A binder to this site on Hypoxic response protein 1 from Nitrosocosmicus faces two chemical demands. It has to cover a nonpolar patch formed by helix and loop residues, and it has to accommodate the charged, mostly acidic side chains nearby, which are costly to strip of water without a partner. All structures and binding outcomes described here came from computational prediction, and none was measured.

Target sequence: MGLESIGISEIIKKDVKVIDQEQNIFAASKVMIDNSIGSVVIIDNNDSKNPVGIITERDVVRIVSTFSLSDLEVPIRELMSNPLITLSQNASVLDAMKLMYERKIRRVIVLEGNTLSGIVTEHDLFKLLMSNRELITTVIAPDSPIPQKELYEDFSHFWFSNSFYK

Starting nanobody: QVQLVESGGGLVQPGGSLRLSCAASRSVAIILYMGWYRQAPGKERESVASHRRGGNPEYADSVKGRFTISRDNAKNTVYLQMNSLKPEDTAVYYCTTRRFRDDGLSWGQGTQVTVSS

Predicted starting complex, target first:
Amino acid sequence: MGLESIGISEIIKKDVKVIDQEQNIFAASKVMIDNSIGSVVIIDNNDSKNPVGIITERDVVRIVSTFSLSDLEVPIRELMSNPLITLSQNASVLDAMKLMYERKIRRVIVLEGNTLSGIVTEHDLFKLLMSNRELITTVIAPDSPIPQKELYEDFSHFWFSNSFYK
Amino acid sequence: QVQLVESGGGLVQPGGSLRLSCAASRSVAIILYMGWYRQAPGKERESVASHRRGGNPEYADSVKGRFTISRDNAKNTVYLQMNSLKPEDTAVYYCTTRRFRDDGLSWGQGTQVTVSS
Repeated sequence: MGLESIGISEIIKKDVKVIDQEQNIFAASKVMIDNSIGSVVIIDNNDSKNPVGIITERDVVRIVSTFSLSDLEVPIRELMSNPLITLSQNASVLDAMKLMYERKIRRVIVLEGNTLSGIVTEHDLFKLLMSNRELITTVIAPDSPIPQKELYEDFSHFWFSNSFYK
Repeated sequence: QVQLVESGGGLVQPGGSLRLSCAASRSVAIILYMGWYRQAPGKERESVASHRRGGNPEYADSVKGRFTISRDNAKNTVYLQMNSLKPEDTAVYYCTTRRFRDDGLSWGQGTQVTVSS
């Protein structure tokens, strides 16, 4: 069974935490801590609550190490990652892995049409691989679209990131 | 991604002053770099003033003590205060910034400064 035949619906997390783009990084950080999560999706409440960006715990660390507190009173839309990198709800696990590798991201936002449907993370992909030995073989096969050196680098990042932010 | 619009240029007599403004479409509170460059006719564009976050402002030798770079976060504007202007300061002046999420420098379209009697 190949990675292209497994839909991301198998590993999607539907309970995605959001904040409005006019709130600040401190509000985003509180949402992360209160919900024990590593990222928050940013929405535009004035545009049908469309998702417009994302901010992660790693982003927060980078930002607070770079700027003074007074500089950080700006709306989160100034600090968030945008445009969002997304997948359709009908995408495969392989599509998610390729996108994460190509874009150097650990989370992908899932849309149903134009509506926020969920999130898929490296952690979810790792858990899927740990539960299915055949999927691991497919990822490391010679015809894999992911270079083997960078694949091992991504596994290392996954372990450190999840250990730190669990 | 950020749009920069310079203003405040014009004709001024030697010894006079001008203040150039650079209005930004996004917040300047979170910029990593701001700068002013100029280009006189027939010459290459040169750095006039720059300021990297965490560092001190730096100026070209020809303008030290006369020009000051600054910003106003509330107005989303970067400034170049130009005092004791000389004819050799005549050029098109360009604003540039790099914001936290930007991959490179953003540039304005420029404003003409002419110093002559």

Residues are numbered sequentially along each chain, not by an antibody scheme. In the starting design, binder I30 and L32 in CDR1, R53 in CDR2 and F100 in CDR3 gathered around target F67. Binder arginines paired with the target's acids: R26 and R99 with E78, R53 and framework R71 with D71, and R101 with D59. Each mutant was made from, and compared with, the incumbent, the best design up to that point.

## S27V and F100R

Predicted affinity fell sharply with S27V and F100R. Binder S27 had hydrogen-bonded through its backbone to target E78, and F100 had rested against target R62, I63 and F67. The mutant could not be placed reliably. A positive charge beside R62 and the nonpolar patch is a plausible cause, although the substitutions were not separated.

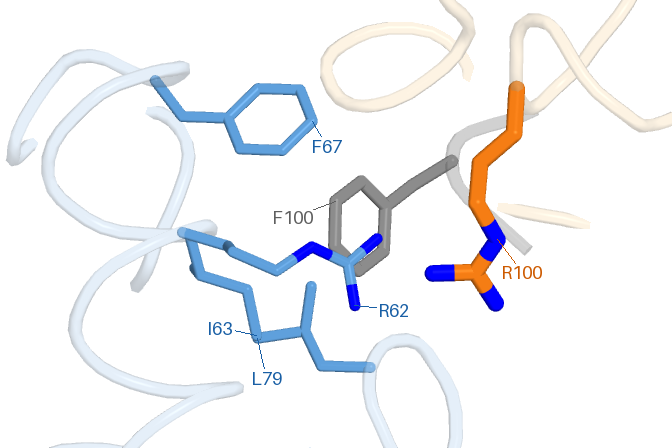
F100R laid onto the incumbent's pose, with the old side chain gray, the new one orange and target R62, I63, F67 and L79 blue. Here and below, any dashes link polar atoms that lie close in one sampled model; the text goes by what most predictions agree on, which may be fewer bonds.

## A29I and I30Y

Together, A29I and I30Y were predicted to impair binding severely. Binder A29 had only grazed target F67, D71 and V74, while I30 had sat against F67 and L79. No dependable binding mode emerged, perhaps because enlarging adjacent side chains crowded CDR1 off the surface.

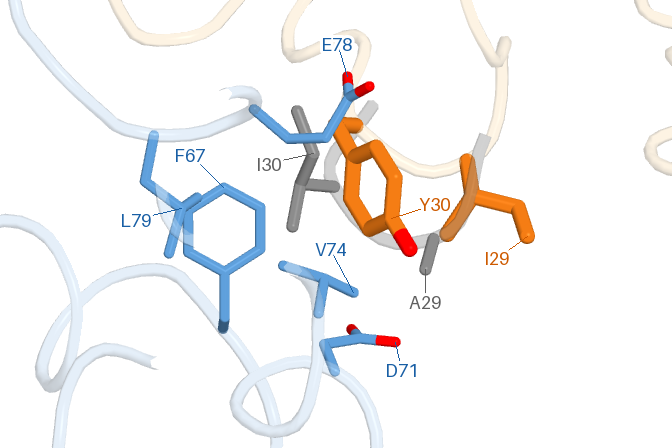
I30Y and A29I with target F67, D71, V74, E78 and L79.

## I30R and R53A

The mutant carrying I30R and R53A showed a large fall in predicted affinity, and its position on the target was uncertain. It put a charge where binder I30 had met target F67 and L79, and removed the arginine that touched F67 and formed a salt bridge with target D71. Either change could have been responsible.

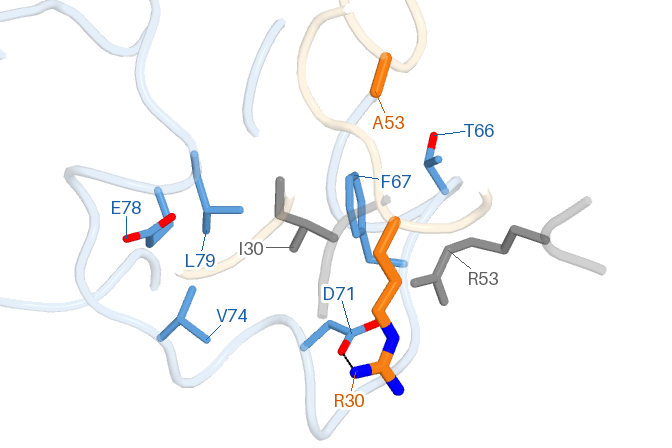
I30R and R53A with target T66, F67, D71, V74, E78 and L79.

## S27D and R53H

With S27D and R53H, predicted affinity dropped steeply, and no trustworthy complex was obtained. Aspartate at binder position 27 may have repelled target E78, which the serine had touched. Histidine, short and mostly neutral, was unlikely to preserve the salt bridge from binder R53 to target D71.

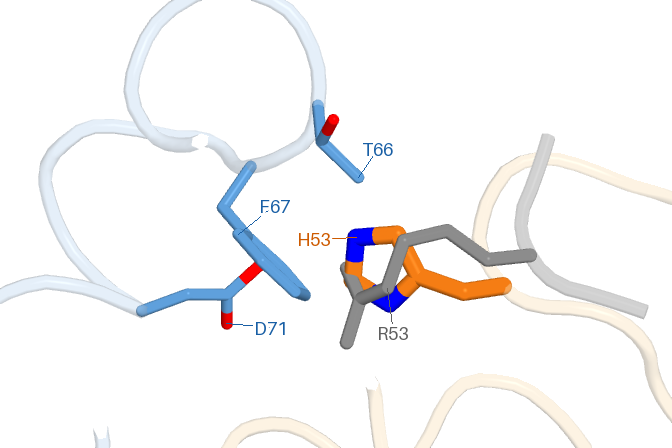
R53H laid onto the incumbent's pose, beside target T66, F67 and D71.

## I30D and R101N

Combining I30D with R101N was predicted to impair binding greatly. Binder R101 had paired with target D59 and hydrogen-bonded to S81 and the backbone of L79 and M80. Asparagine lacks that charge and reach, and aspartate is a poor match for the nonpolar surroundings of binder I30. Both explanations are inferences, since the mutant's placement was unreliable.

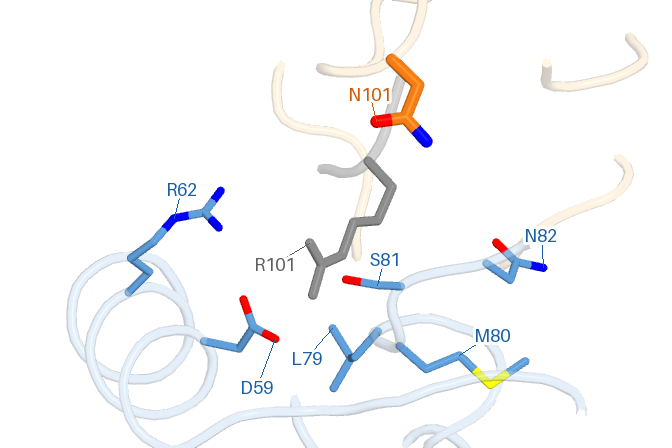
R101N laid onto the incumbent's pose, with target D59, R62, L79, M80, S81 and N82.

## I30A and L32F

Predicted affinity fell far below the incumbent's with I30A and L32F. Both original side chains had touched target F67, and the mutant had no credible docked arrangement. Because the replacements were also nonpolar, the result suggests that size and shape mattered here as well as hydrophobicity.

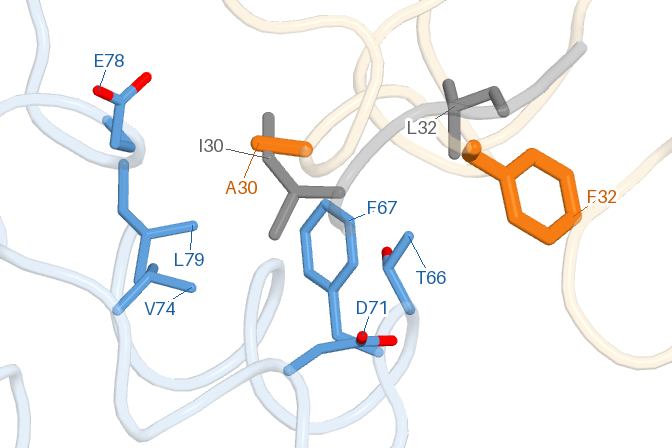
I30A and L32F with target T66, F67, D71, V74, E78 and L79.

## R101G and G104T

The CDR3 substitutions R101G and G104T were predicted to impair binding. Glycine gave up the arginine's salt bridge to target D59 and its hydrogen bonds around S81. Binder position 104 made no lasting contact before or after, so losing the arginine was the likelier cause. The starting design remained the incumbent.

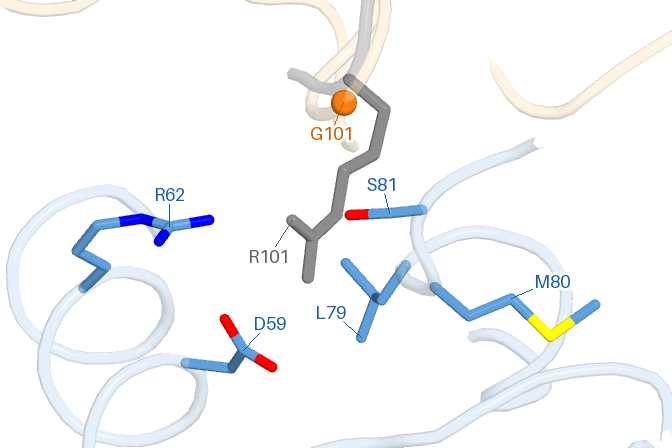
R101G with target D59, R62, L79, M80 and S81.

## I30V and F100W

With I30V and F100W, predicted affinity rose. Binder V30 kept the contacts with target F67 and L79 and added V74. W100 still lay against target R62, I63 and F67, but also reached T66 and L79 and hydrogen-bonded to the L79 backbone.

Tryptophan offers a broader ring than phenylalanine and an NH donor, which plausibly suited a nonpolar surface with an accessible backbone carbonyl. Valine retains the branched, nonpolar character of isoleucine in less space. Neither substitution could be credited alone, and both were carried forward in the new incumbent.

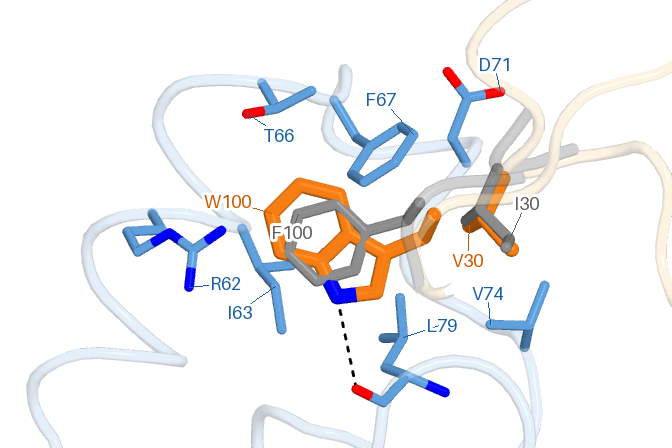
F100W and I30V with target R62, I63, T66, F67, D71, V74 and L79.

## R99F and D102E

The CDR3 substitutions R99F and D102E were predicted to improve binding. Their own contacts did not explain this: binder R99 lost its salt bridge and hydrogen bond to target E78, and neither F99 nor either acid at position 102 engaged the target consistently.

The interface shifted elsewhere. Binder R26 moved its hydrogen bond from the backbone of target R77 to that of E78, and V30 traded target L79 for E78. Binder framework residue N73 gained a hydrogen bond to target D71, while R101 lost its bond to the target L79 backbone. The loops may have settled into a better overall fit. This mutant became the incumbent.

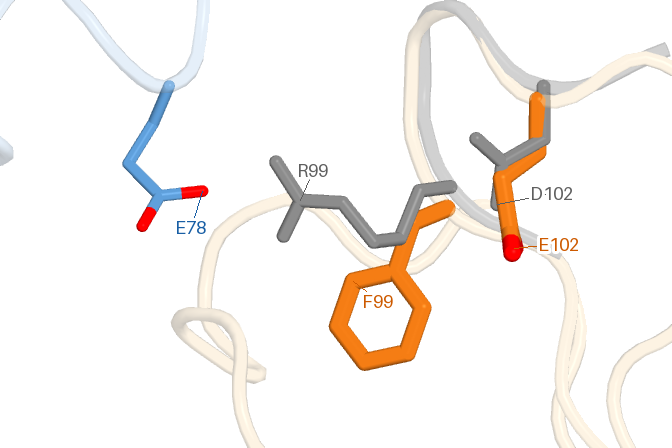
R99F and D102E with target E78.

## R26H and W100Q

A steep fall in predicted affinity followed R26H and W100Q, leaving the binding geometry unresolved. Histidine probably could not maintain the salt bridge from binder position 26 to target E78. Glutamine can donate a hydrogen bond, but it lacks the ring that W100 had spread over target I63, F67 and their neighbours.

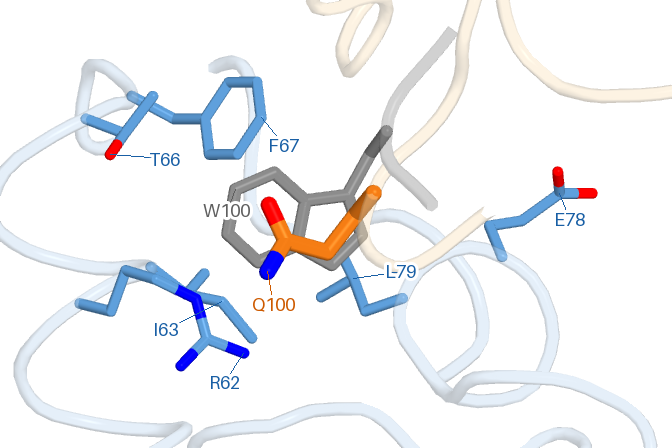
W100Q with target R62, I63, T66, F67, E78 and L79.

## A29S and R101S

Predicted affinity fell with A29S and R101S. Binder S29 hydrogen-bonded to the backbone of target D71, a residue the alanine had simply touched. S101 only brushed target E78 and M80, losing the links to D59 and S81. Binder R71 also lost its salt bridge to target D71, and V30 shifted from target V74 and E78 to L79. The new hydrogen bond apparently did not offset these losses.

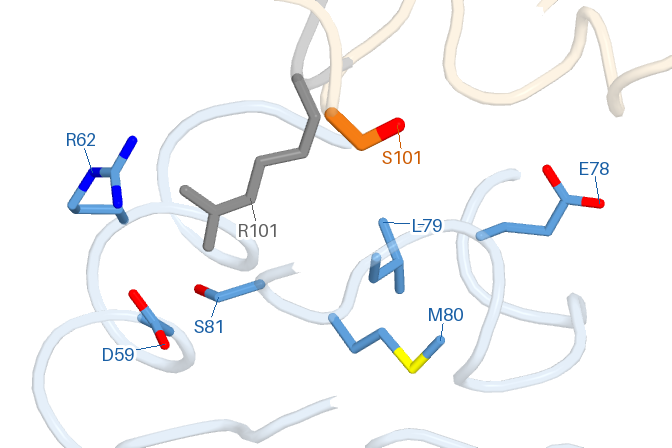
R101S with target D59, R62, E78, L79, M80 and S81.

## R26Y and L32D

The pair R26Y and L32D was predicted to impair binding severely and gave no convincing complex. Tyrosine removed the charge that had paired with target E78. Aspartate replaced a leucine lying against target F67, where burying a carboxylate would probably be costly.

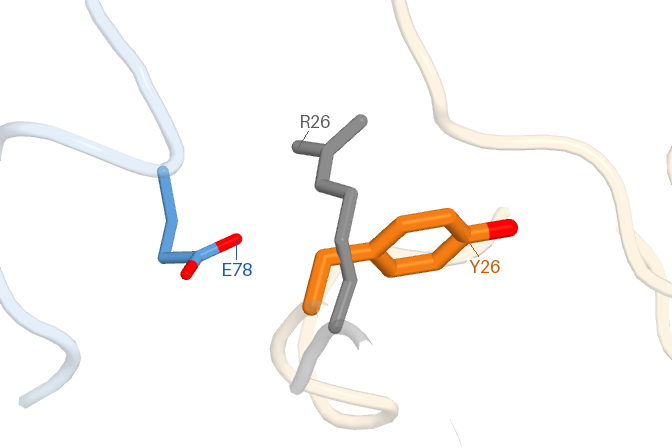
R26Y with target E78.

## A29I and R53T

When A29I was combined with R53T, predicted affinity fell sharply and the pose became uncertain. Binder A29 had sat against target D71, while R53 had paired with that acid and lain along target T66 and F67. Threonine supplies neither the charge nor the length. A29I and the loss of R53 had each appeared in earlier poor mutants, so both remained suspects.

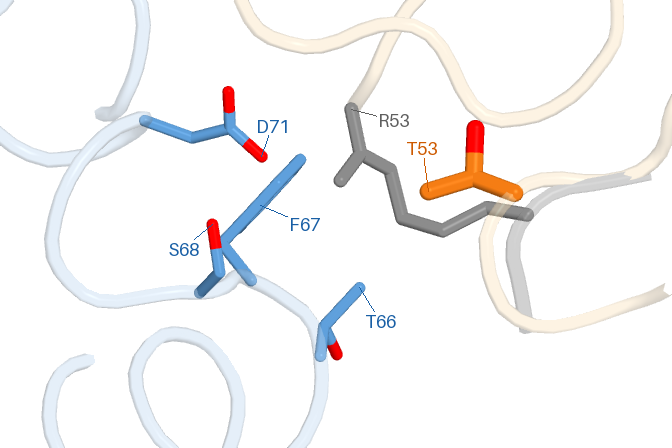
R53T laid onto the incumbent's pose, with target T66, F67, S68 and D71.

## S27G and R101G

Introducing S27G and R101G was predicted to impair binding. Binder G27 kept the backbone hydrogen bond to target E78, which needs no side chain, but lost the serine's packing. G101 again had no persistent contact, pointing to the missing interactions with target D59 and S81. Added loop flexibility may also have contributed.

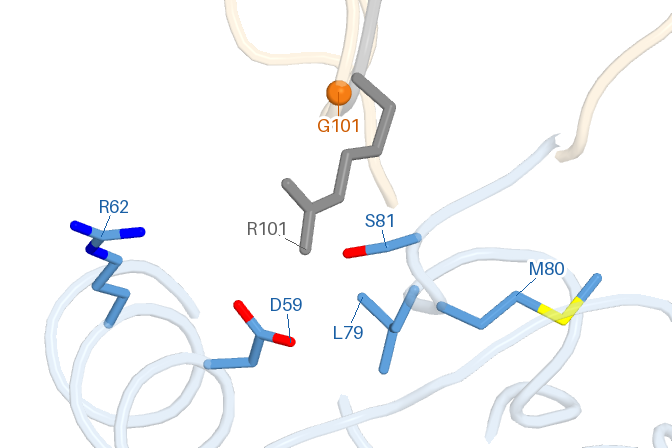
R101G beside target D59, R62, L79, M80 and S81.

## R26K and R101S

R26K with R101S brought a fall in predicted affinity. Despite keeping the charge, binder K26 only skimmed target R77 and E78, suggesting that arginine's reach and hydrogen-bonding geometry had held that contact. S101 scarcely met the target. Binder N73 also lost its hydrogen bond to target D71, and V30 exchanged target E78 for L79.

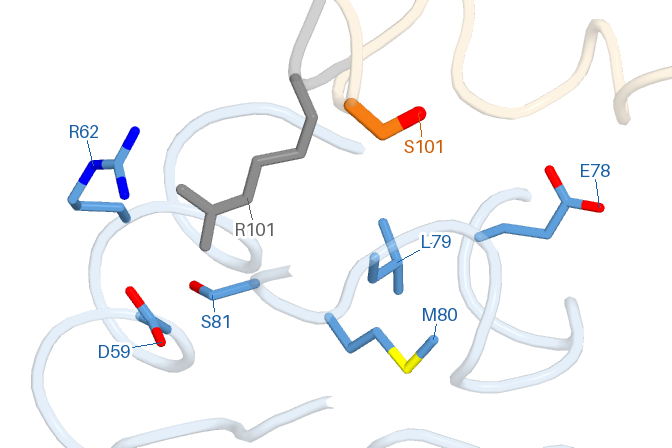
R101S beside target D59, R62, E78, L79, M80 and S81.

## A29K and L32Y

A29K and L32Y were predicted to impair binding greatly. Binder K29 touched target V74 as well as D71 but formed no salt bridge, and Y32 met target T66 whereas leucine had met F67. Binder R71 and N73 both lost their bonds to target D71. The larger side chains may have displaced these framework partners while leaving F67 less well covered.

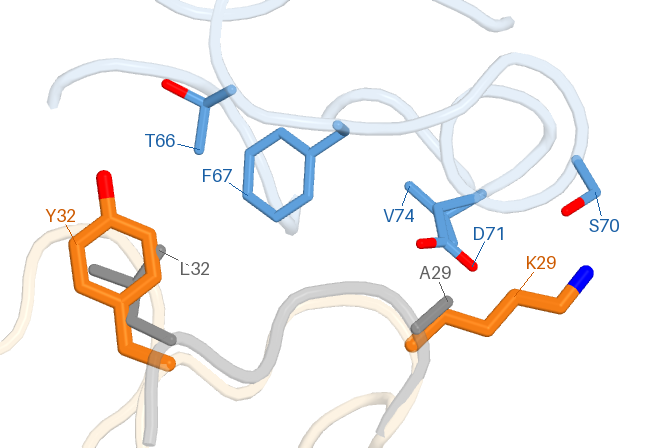
A29K and L32Y with target T66, F67, S70, D71 and V74.

## L32F and W100I

Predicted affinity fell steeply with L32F and W100I, and the mutant could not be positioned with confidence. Isoleucine could not supply tryptophan's side-chain hydrogen bond to target L79 and probably covered less of the patch. Phenylalanine at binder position 32 may also have fitted against target F67 less well than leucine.

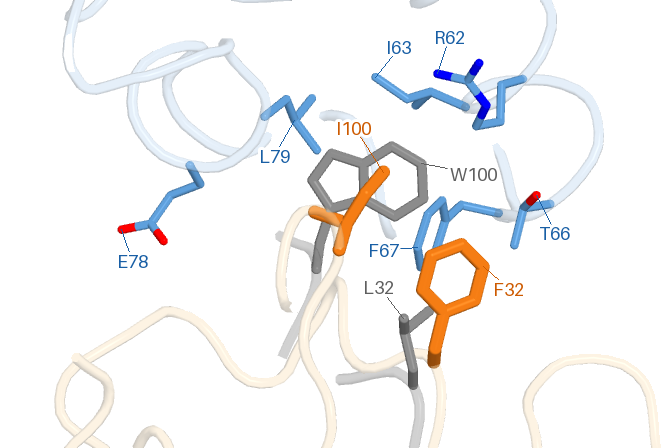
W100I and L32F with target R62, I63, T66, F67, E78 and L79.

## The final design and what the target favors

The best design carried I30V, R99F, F100W and D102E. Its predicted affinity was far above that of the start, and its interface was modelled with moderate confidence.

Final sequence: QVQLVESGGGLVQPGGSLRLSCAASRSVAVILYMGWYRQAPGKERESVASHRRGGNPEYADSVKGRFTISRDNAKNTVYLQMNSLKPEDTAVYYCTTRFWREDGLSWGQGTQVTVSS

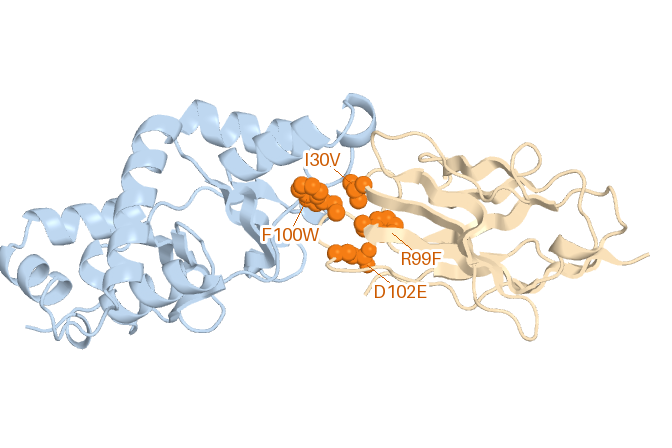
The whole final complex, with the target pale blue, the binder pale orange and the side chains that differ from the start as orange spheres.

The predictions favor a closely fitted nonpolar cluster around target F67: tryptophan at binder position 100, a compact branched residue such as valine at 30, and leucine at 32. Around it they favor arginines facing the target's acids, with binder R26 at E78, R53 and R71 at D71, and R101 at D59 and S81, despite the like charge of nearby target R62. Small S27 and A29 and hydrogen-bonding N73 complete the binder's side. Not every salt bridge was needed, as the one from binder R99 was lost in an improved mutant.

The predictions disfavor charge within the nonpolar cluster, bulkier residues at binder positions 29, 30 and 32, a nonaromatic residue at 100, and replacement of R26, R53 or R101. Because substitutions always came in pairs, each preference at a single position remains an inference.